Designing a minibinder against an HTH luxR-type domain-containing protein from Micrococcaceae

Target sequence: MWNPKLKFFEGCQKTQGARMETVRAGIIDDHEAVRLGFAASATREAESKTPYVQVIGGAPTVDAFLSAGRDICDVVALDLSLADGSQPGDNVPKLTAAGYRILVFTLGDNIGQIQDAIANGAMGVSLKSEPISETFAKLRRIALGETIDSQELAAAIEIDTDFVEASLSDRERECIALYAAGLGQYQVARRMGIAESTVKKNIDRIREKYEAAGRPATTKIDLYRRAVEDGILPPLLPLRKR

Starting binder sequence: REIIERLIRILNEGKDLSRRFFNRLIYKARRKGASREEIRAIKRFYAFTIKEYTTEIEILRRELQ

This is the structural model for those sequences.
């Protein structure tokens, strides 16, 4: 987590910004109720905790948030599942380039997006299921330049990485290997000696397990890529038969 | 008392920053052809945010009385 760019960036700010009395926060989430609740919660905490968290504004997308200007907020709580389809690998660098420190604020159901956000410079993660006071505590720490406990975050990432292997049975691995290699569901059923409906159920379960791990597997091509990544298939197999 | 006066000053500053943020957001959204529903949603959040600041400032001012 030691980012040379962060040291360089801090060195370029030769100002008296070391004594923070307030944390000016933005919220990026496409759900209006989330933005309203976030703002109301900050106001209710204003007297009880220092530095004081103030919600300055928010927007449903990163691009809209950035259009409101720079240098208004110190930190941004960023939802990862935005309706514009934008991805953390693009969104987090845009925000850090504008000078914001990023706390991921998410349901936690897309681990790949969380991993992407962290890899691209987000300084912590807060789940929407957590008490909002924990989210504000994390915003205060990030505003002071702290990266949130990387051991807890790394443990969550490690569990997700191993989950797919632990979750796929031998039959499920055989099913994805045949299907992703190009066989239709009927042909997979014949090769495995099971009903075609059972093949479909297995593929649906496999997709659900990948989606739960934050590794989308919507298309047959996606499943091929997942199978190669996880060592189920060799990378030399073509997506279509020749 | 000093703490209360400091909080009121901080909240007024936050309120002014919030006005600047939302006014610019609305201006940019209109230039980009945002729908009437999108503009309304921005205005609802704007009004809510300002109300939260104003309400808290009023409460703190009564404590100075």

All structures and binding outcomes here are computer predictions, and none comes from an experiment.

Trial 1. Problem: Each trial alters the best design so far, called the parent. Binder E56, in the second helix, sits near the like charge of target E47. What does E56A do? Solution: Predicted binding is much weaker, and no reliable pose emerges. Removing a repulsion would ordinarily help, so the contacts do not explain this. The starting design remains the parent.

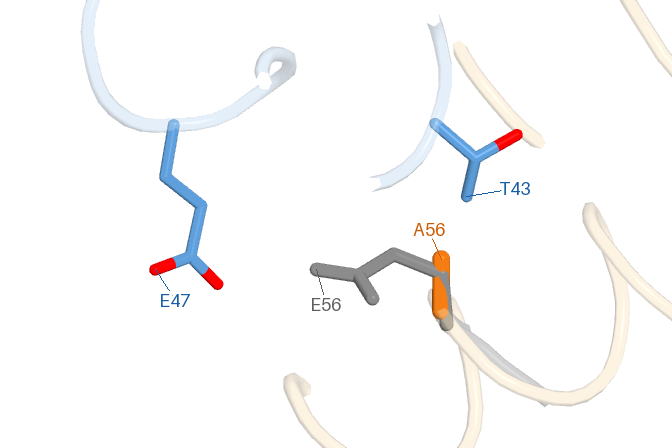
E56A is overlaid on the parent's pose, with the old side chain gray, the new one orange and target T43 and E47 blue. Here and below, any dashes link polar atoms that lie close in one sampled model; the text goes by what most predictions agree on, which may be fewer bonds.

Trial 2. Problem: Binder L17, in the first helix, rests against target R24, I56 and I72. How does L17R fare? Solution: It ranks far lower, with no dependable placement, and is dropped. Arginine probably suits this spot poorly because it brings a positive charge to two hydrophobic side chains and another arginine.

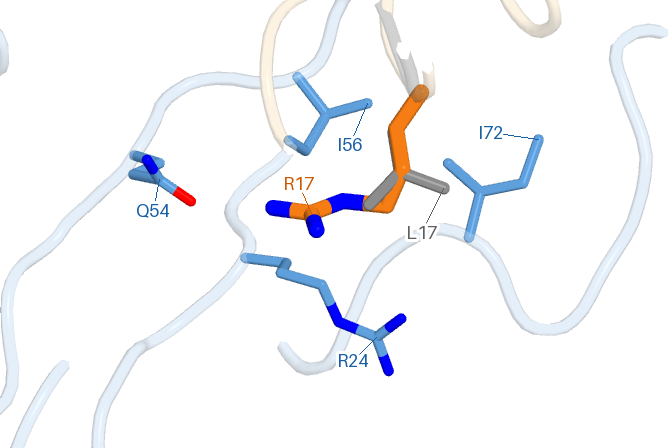
L17R is overlaid on the parent's pose beside target R24, Q54, I56 and I72.

Trial 3. Problem: Binder F22, in the first helix, lies against target G57. What follows from adding a hydroxyl with F22Y? Solution: The change is predicted to weaken binding greatly in this parent and is not kept. The pose becomes uncertain, and the old contact with glycine offers no clear explanation.

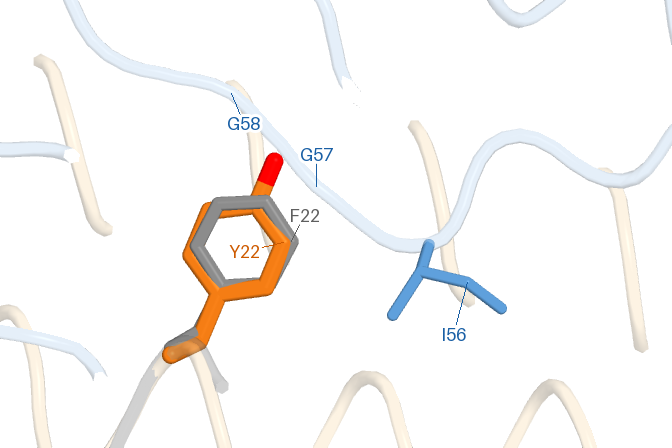
F22Y is overlaid on the parent's pose near target I56, G57 and G58.

Trial 4. Problem: Binder I10 touches target E21, T22 and Y52 and makes a backbone hydrogen bond to Q54. In the binder's second helix, F45 contacts target I27, R35, L36, G57 and G58, while E52 meets target A40 and T43. What does I10N+F45E+E52I do? Solution: Predicted binding is stronger, and this becomes the parent. N10 keeps the backbone bond and adds hydrogen bonds to target E21 and T22. E45 lies against target R35 and L36, forming a salt bridge with R35, and I52 settles on target A39 and T43. Each side chain plausibly matches its neighbors better, but none can be credited alone.

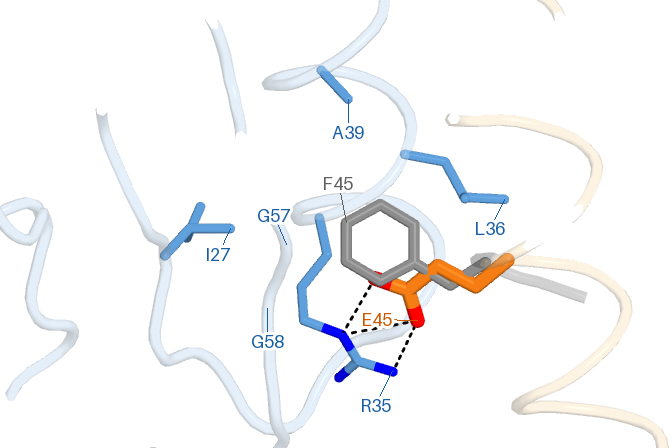
F45E is shown with target I27, R35, L36, A39, G57 and G58.

Trial 5. Problem: Binder F21 covers target G57, G58, F65, A68 and I72, and binder I52 touches target A39 and T43. Binder Y53 leans on target Q54 and hydrogen-bonds to the V55 backbone. How does F21I+I52K+Y53L compare? Solution: It ranks far lower, without a trustworthy pose, and the parent stays. Losing two aromatic rings or placing a charge on the target helix could each contribute.

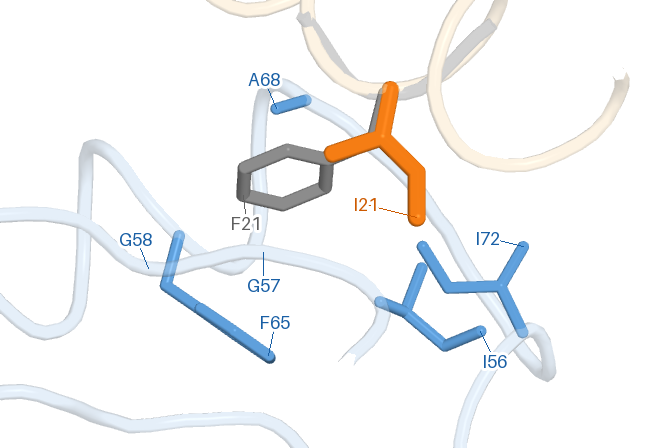
F21I is overlaid on the parent's pose among target I56, G57, G58, F65, A68 and I72.

Trial 6. Problem: In the current parent, binder L17 contacts target R24 and I56. What does L17R do here? Solution: It is predicted to diminish binding sharply and is discarded. R17 still touches both residues, but its charge sits near target R24. The binder shifts, losing the salt bridge from its E13 to target R24 and the contact of its Y53 with target Q54. Repulsion is a plausible cause.

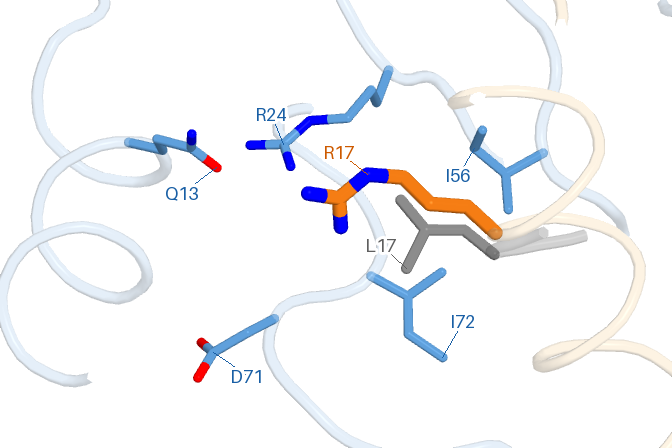
L17R is shown with target Q13, R24, I56, D71 and I72.

Trial 7. Problem: Binder N10 hydrogen-bonds to target E21, T22 and Q54, binder F48 rests on target L36 and A40, and the binder's terminal Q65 has no lasting contact. What comes of N10T+F48I+Q65R? Solution: Predicted binding is weaker, so the parent stands. T10 keeps only the backbone bond to target Q54, I48 reaches only target L36, and R65 stays free. Binder I52 gains target A40, but binder E45 and Y53 stop nestling against target R35 and Q54, respectively. The shorter side chains at 10 and 48 may share the blame.

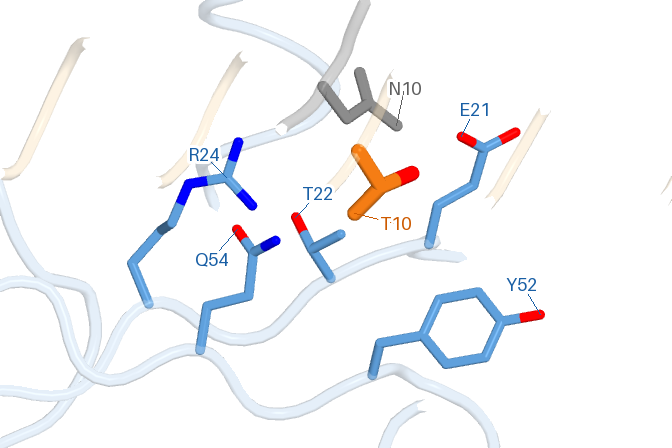
N10T is shown with target E21, T22, R24, Y52 and Q54.

Trial 8. Problem: Binder R24 touches target A68, binder T49 grazes target V55 and I56, and binder E56 now just brushes target T43. How does R24K+T49M+E56P fare? Solution: The set is predicted to be highly deleterious, yields no convincing pose and is dropped. Proline may disrupt the binder's second helix, and methionine may crowd the interface, though neither is tested alone.

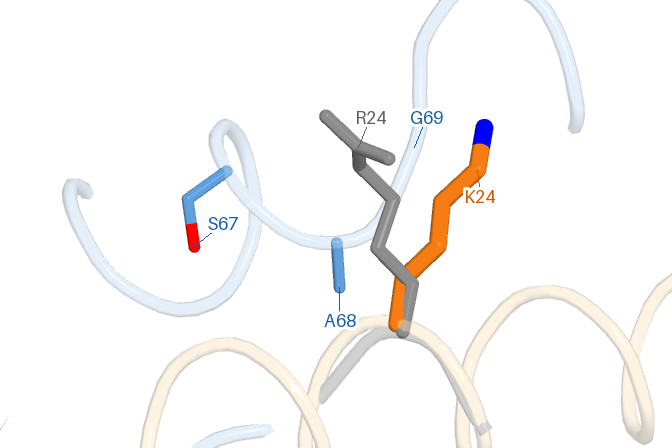
R24K is overlaid on the parent's pose near target S67, A68 and G69.

Trial 9. Problem: Binder L25 contacts target A64, binder E38 has no consistent partner, and binder F48 covers target L36 and A40. What is the effect of L25A+E38T+F48D? Solution: The variant ranks far lower and is set aside, its placement uncertain. Aspartate puts a charge on a hydrophobic patch and alanine offers less surface than leucine, so both are suspects.

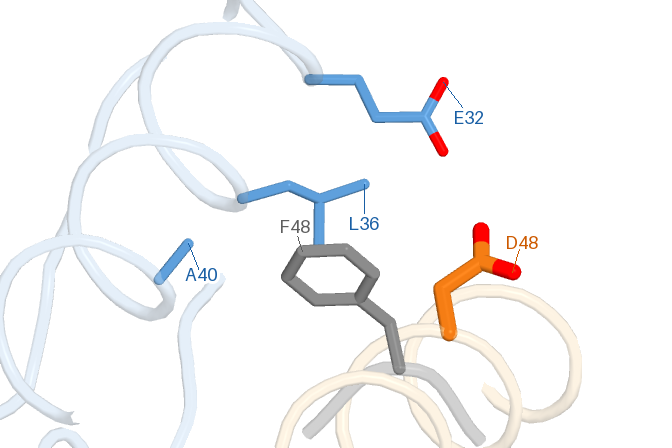
F48D is shown with target E32, L36 and A40.

Trial 10. Problem: Binder S18 touches target I56 and hydrogen-bonds to its backbone. Binder F22 lies on target G57, and binder Y53 engages target Q54 and V55. What does S18F+F22S+Y53A do? Solution: Predicted binding is much weaker, and the parent is retained. F18 meets target I56 and G57, S22 has no lasting contact, and A53 only skims target T43. The binder moves, trading several contacts elsewhere. Losing both hydrogen bonds to the target backbone may unsettle its alignment.

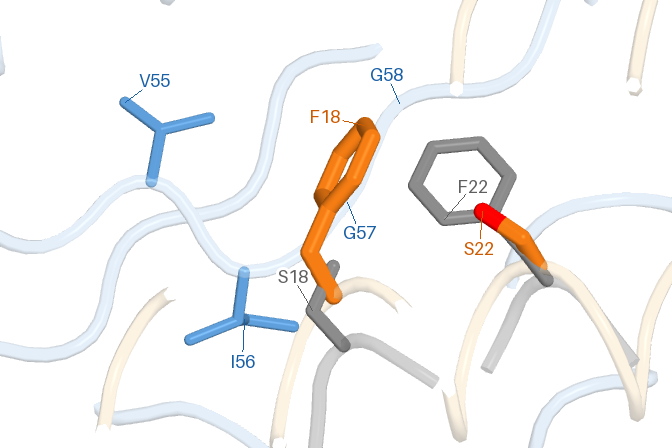
S18F and F22S are shown with target V55, I56, G57 and G58.

Trial 11. Problem: Binder Y53 sits against target Q54 and bonds to the V55 backbone. What happens with Y53F alone? Solution: It is predicted to weaken binding greatly, leaves the pose unresolved and is not kept. Only the hydroxyl is removed, which suggests that its hydrogen bond is an important anchor.

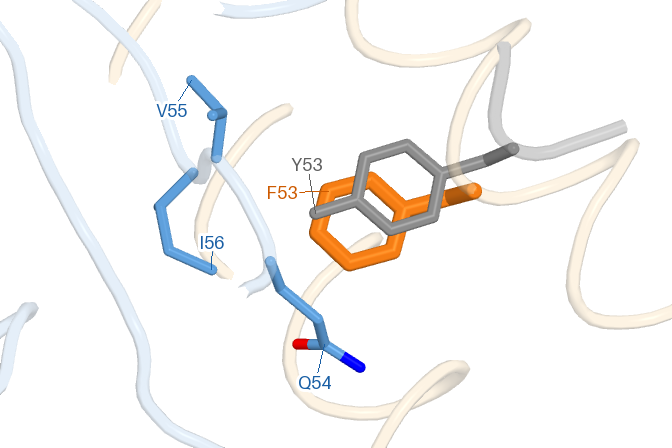
Y53F is shown with target Q54, V55 and I56.

Trial 12. Problem: Binder S18 bonds to the target I56 backbone, binder F48 contacts target L36 and A40, and binder E56 grazes target T43. How does S18A+F48D+E56Q compare? Solution: It ranks far lower, with no reliable pose, and the parent stays. The missing serine hydroxyl and the charge at 48 are likely liabilities, but their effects cannot be separated from that of E56Q.

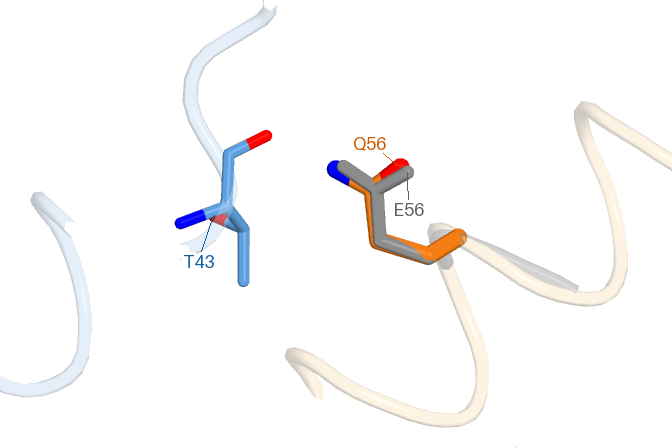
E56Q is overlaid on the parent's pose beside target T43.

Trial 13. Problem: The ring of binder F48 rests on target L36 and A40. What does F48Y do? Solution: Predicted binding is far weaker, with no settled placement, so phenylalanine stays. The added hydroxyl may lack room or a hydrogen-bond partner on this nonpolar surface.

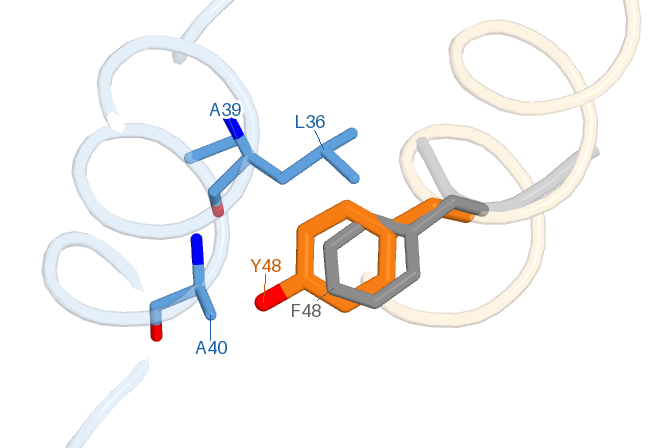
F48Y is overlaid on the parent's pose near target L36, A39 and A40.

Trial 14. Problem: Binder R24, in the first helix, touches target A68. How does R24K fare alone? Solution: It is predicted to be neutral and is not adopted. K24 makes the same contact, so either long, positive side chain seems to serve. This points to T49M, E56P or both as the trouble in trial 8.

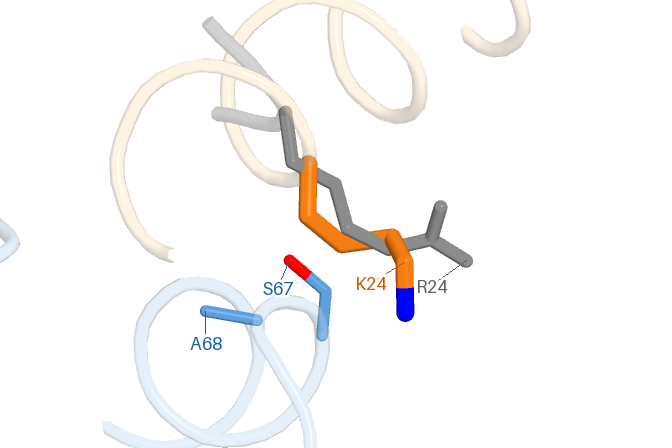
R24K is shown with target S67 and A68.

Trial 15. Problem: Binder I52 lies against target A39 and T43. What follows from I52K alone? Solution: The change is predicted to diminish binding severely, gives no credible pose and is dropped. The starting design accommodates glutamate here, so lysine's length or positive charge may be what fits this small, uncharged patch poorly. This change could by itself account for trial 5.

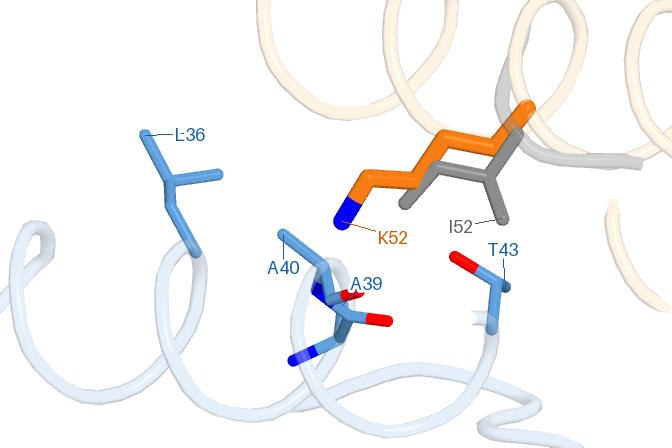
I52K is overlaid on the parent's pose beside target L36, A39, A40 and T43.

Trial 16. Problem: Binder E13, in the first helix, forms a salt bridge with target R24. What does reversing its charge with E13K do? Solution: It is predicted to be beneficial, and the variant becomes the parent. K13 gives up the salt bridge and sits near the like charge of target R24. These contacts do not explain the gain, but the bridge appears dispensable.

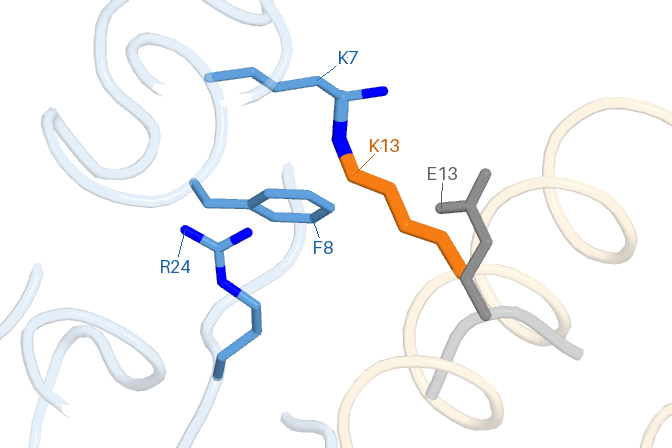
E13K is shown with target K7, F8 and R24.

Trial 17. Problem: Binder L17 contacts target R24 and I56, binder S18 bonds to the target I56 backbone, and binder R20 brushes target F8. How does L17R+S18A+R20I fare? Solution: It ranks far lower, lacks a dependable pose and is discarded. L17R alone is predicted to be deleterious in earlier parents, so it may suffice here, and losing the serine's hydrogen bond could add to the cost.

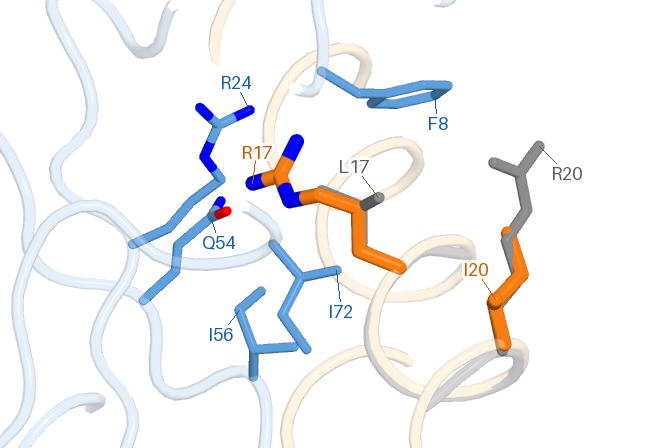
L17R and R20I are overlaid on the parent's pose near target F8, R24, Q54, I56 and I72.

Trial 18. Problem: Binder F22 still lies on target G57. What does F22Y do in the current parent? Solution: Predicted binding is about the same, and the parent is kept. Y22 holds the G57 contact and adds a hydrogen bond to the target G58 backbone, while binder I52 loses touch with target T43. The gain and loss may cancel. The contrast with trial 3 suggests that a change's effect depends on the rest of the binder.

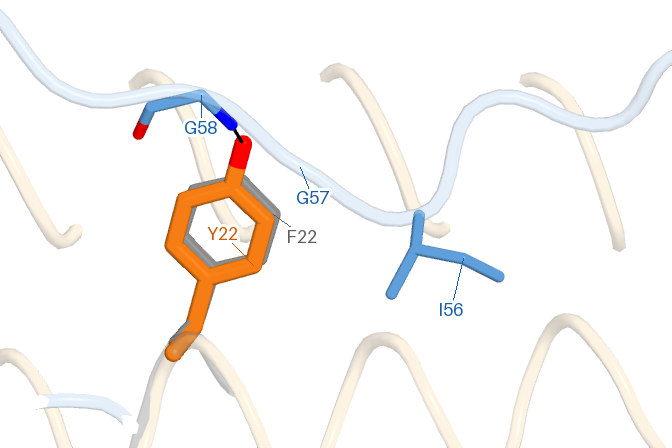
F22Y is shown with target I56, G57 and G58.

The best design is the one from trial 16, carrying I10N+E13K+F45E+E52I. It ranks far higher than the starting design, and its interface is predicted with confidence.

Final binder sequence: REIIERLIRNLNKGKDLSRRFFNRLIYKARRKGASREEIRAIKREYAFTIKIYTTEIEILRRELQ

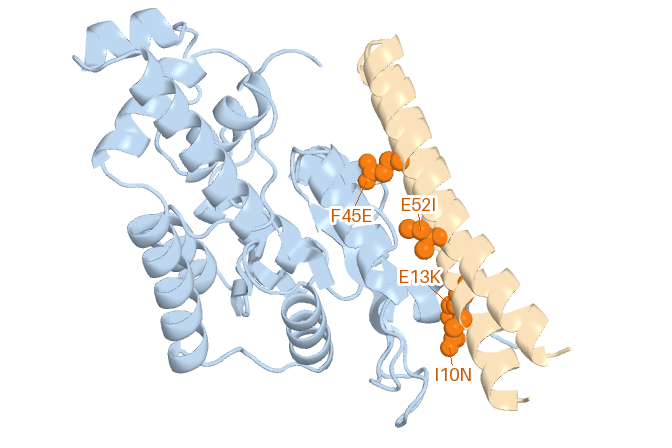
The final complex is shown with the target pale blue, the binder pale orange and the side chains that differ from the start as orange spheres.

The predictions favor a binder that hydrogen-bonds to the target backbone, with Y53 reaching target V55 and S18 reaching target I56. Binder N10 also keeps a backbone bond to target Q54, though its bonds to target E21 and T22 are not seen in the final model. Hydrophobic side chains surround these anchors: binder L17 on target I56, F21 across target G57, G58, F65, A68 and I72, F48 on target L36 and A40, and I52 on target A39 and T43. Binder R44 and E45 pair with the opposite charges of target E32 and R35. Single changes support Y53, L17, F48 and I52 most directly, and favor lysine over glutamate at binder position 13 for reasons that remain unclear.

In the later parents, binder position 24 accepts arginine or lysine, and position 22 accepts phenylalanine or tyrosine. The predictions argue against arginine at binder position 17, tyrosine or aspartate at 48, lysine at 52 and removing the hydroxyl at 53. They also favor keeping binder E56, since every variant that replaces it ranks far lower.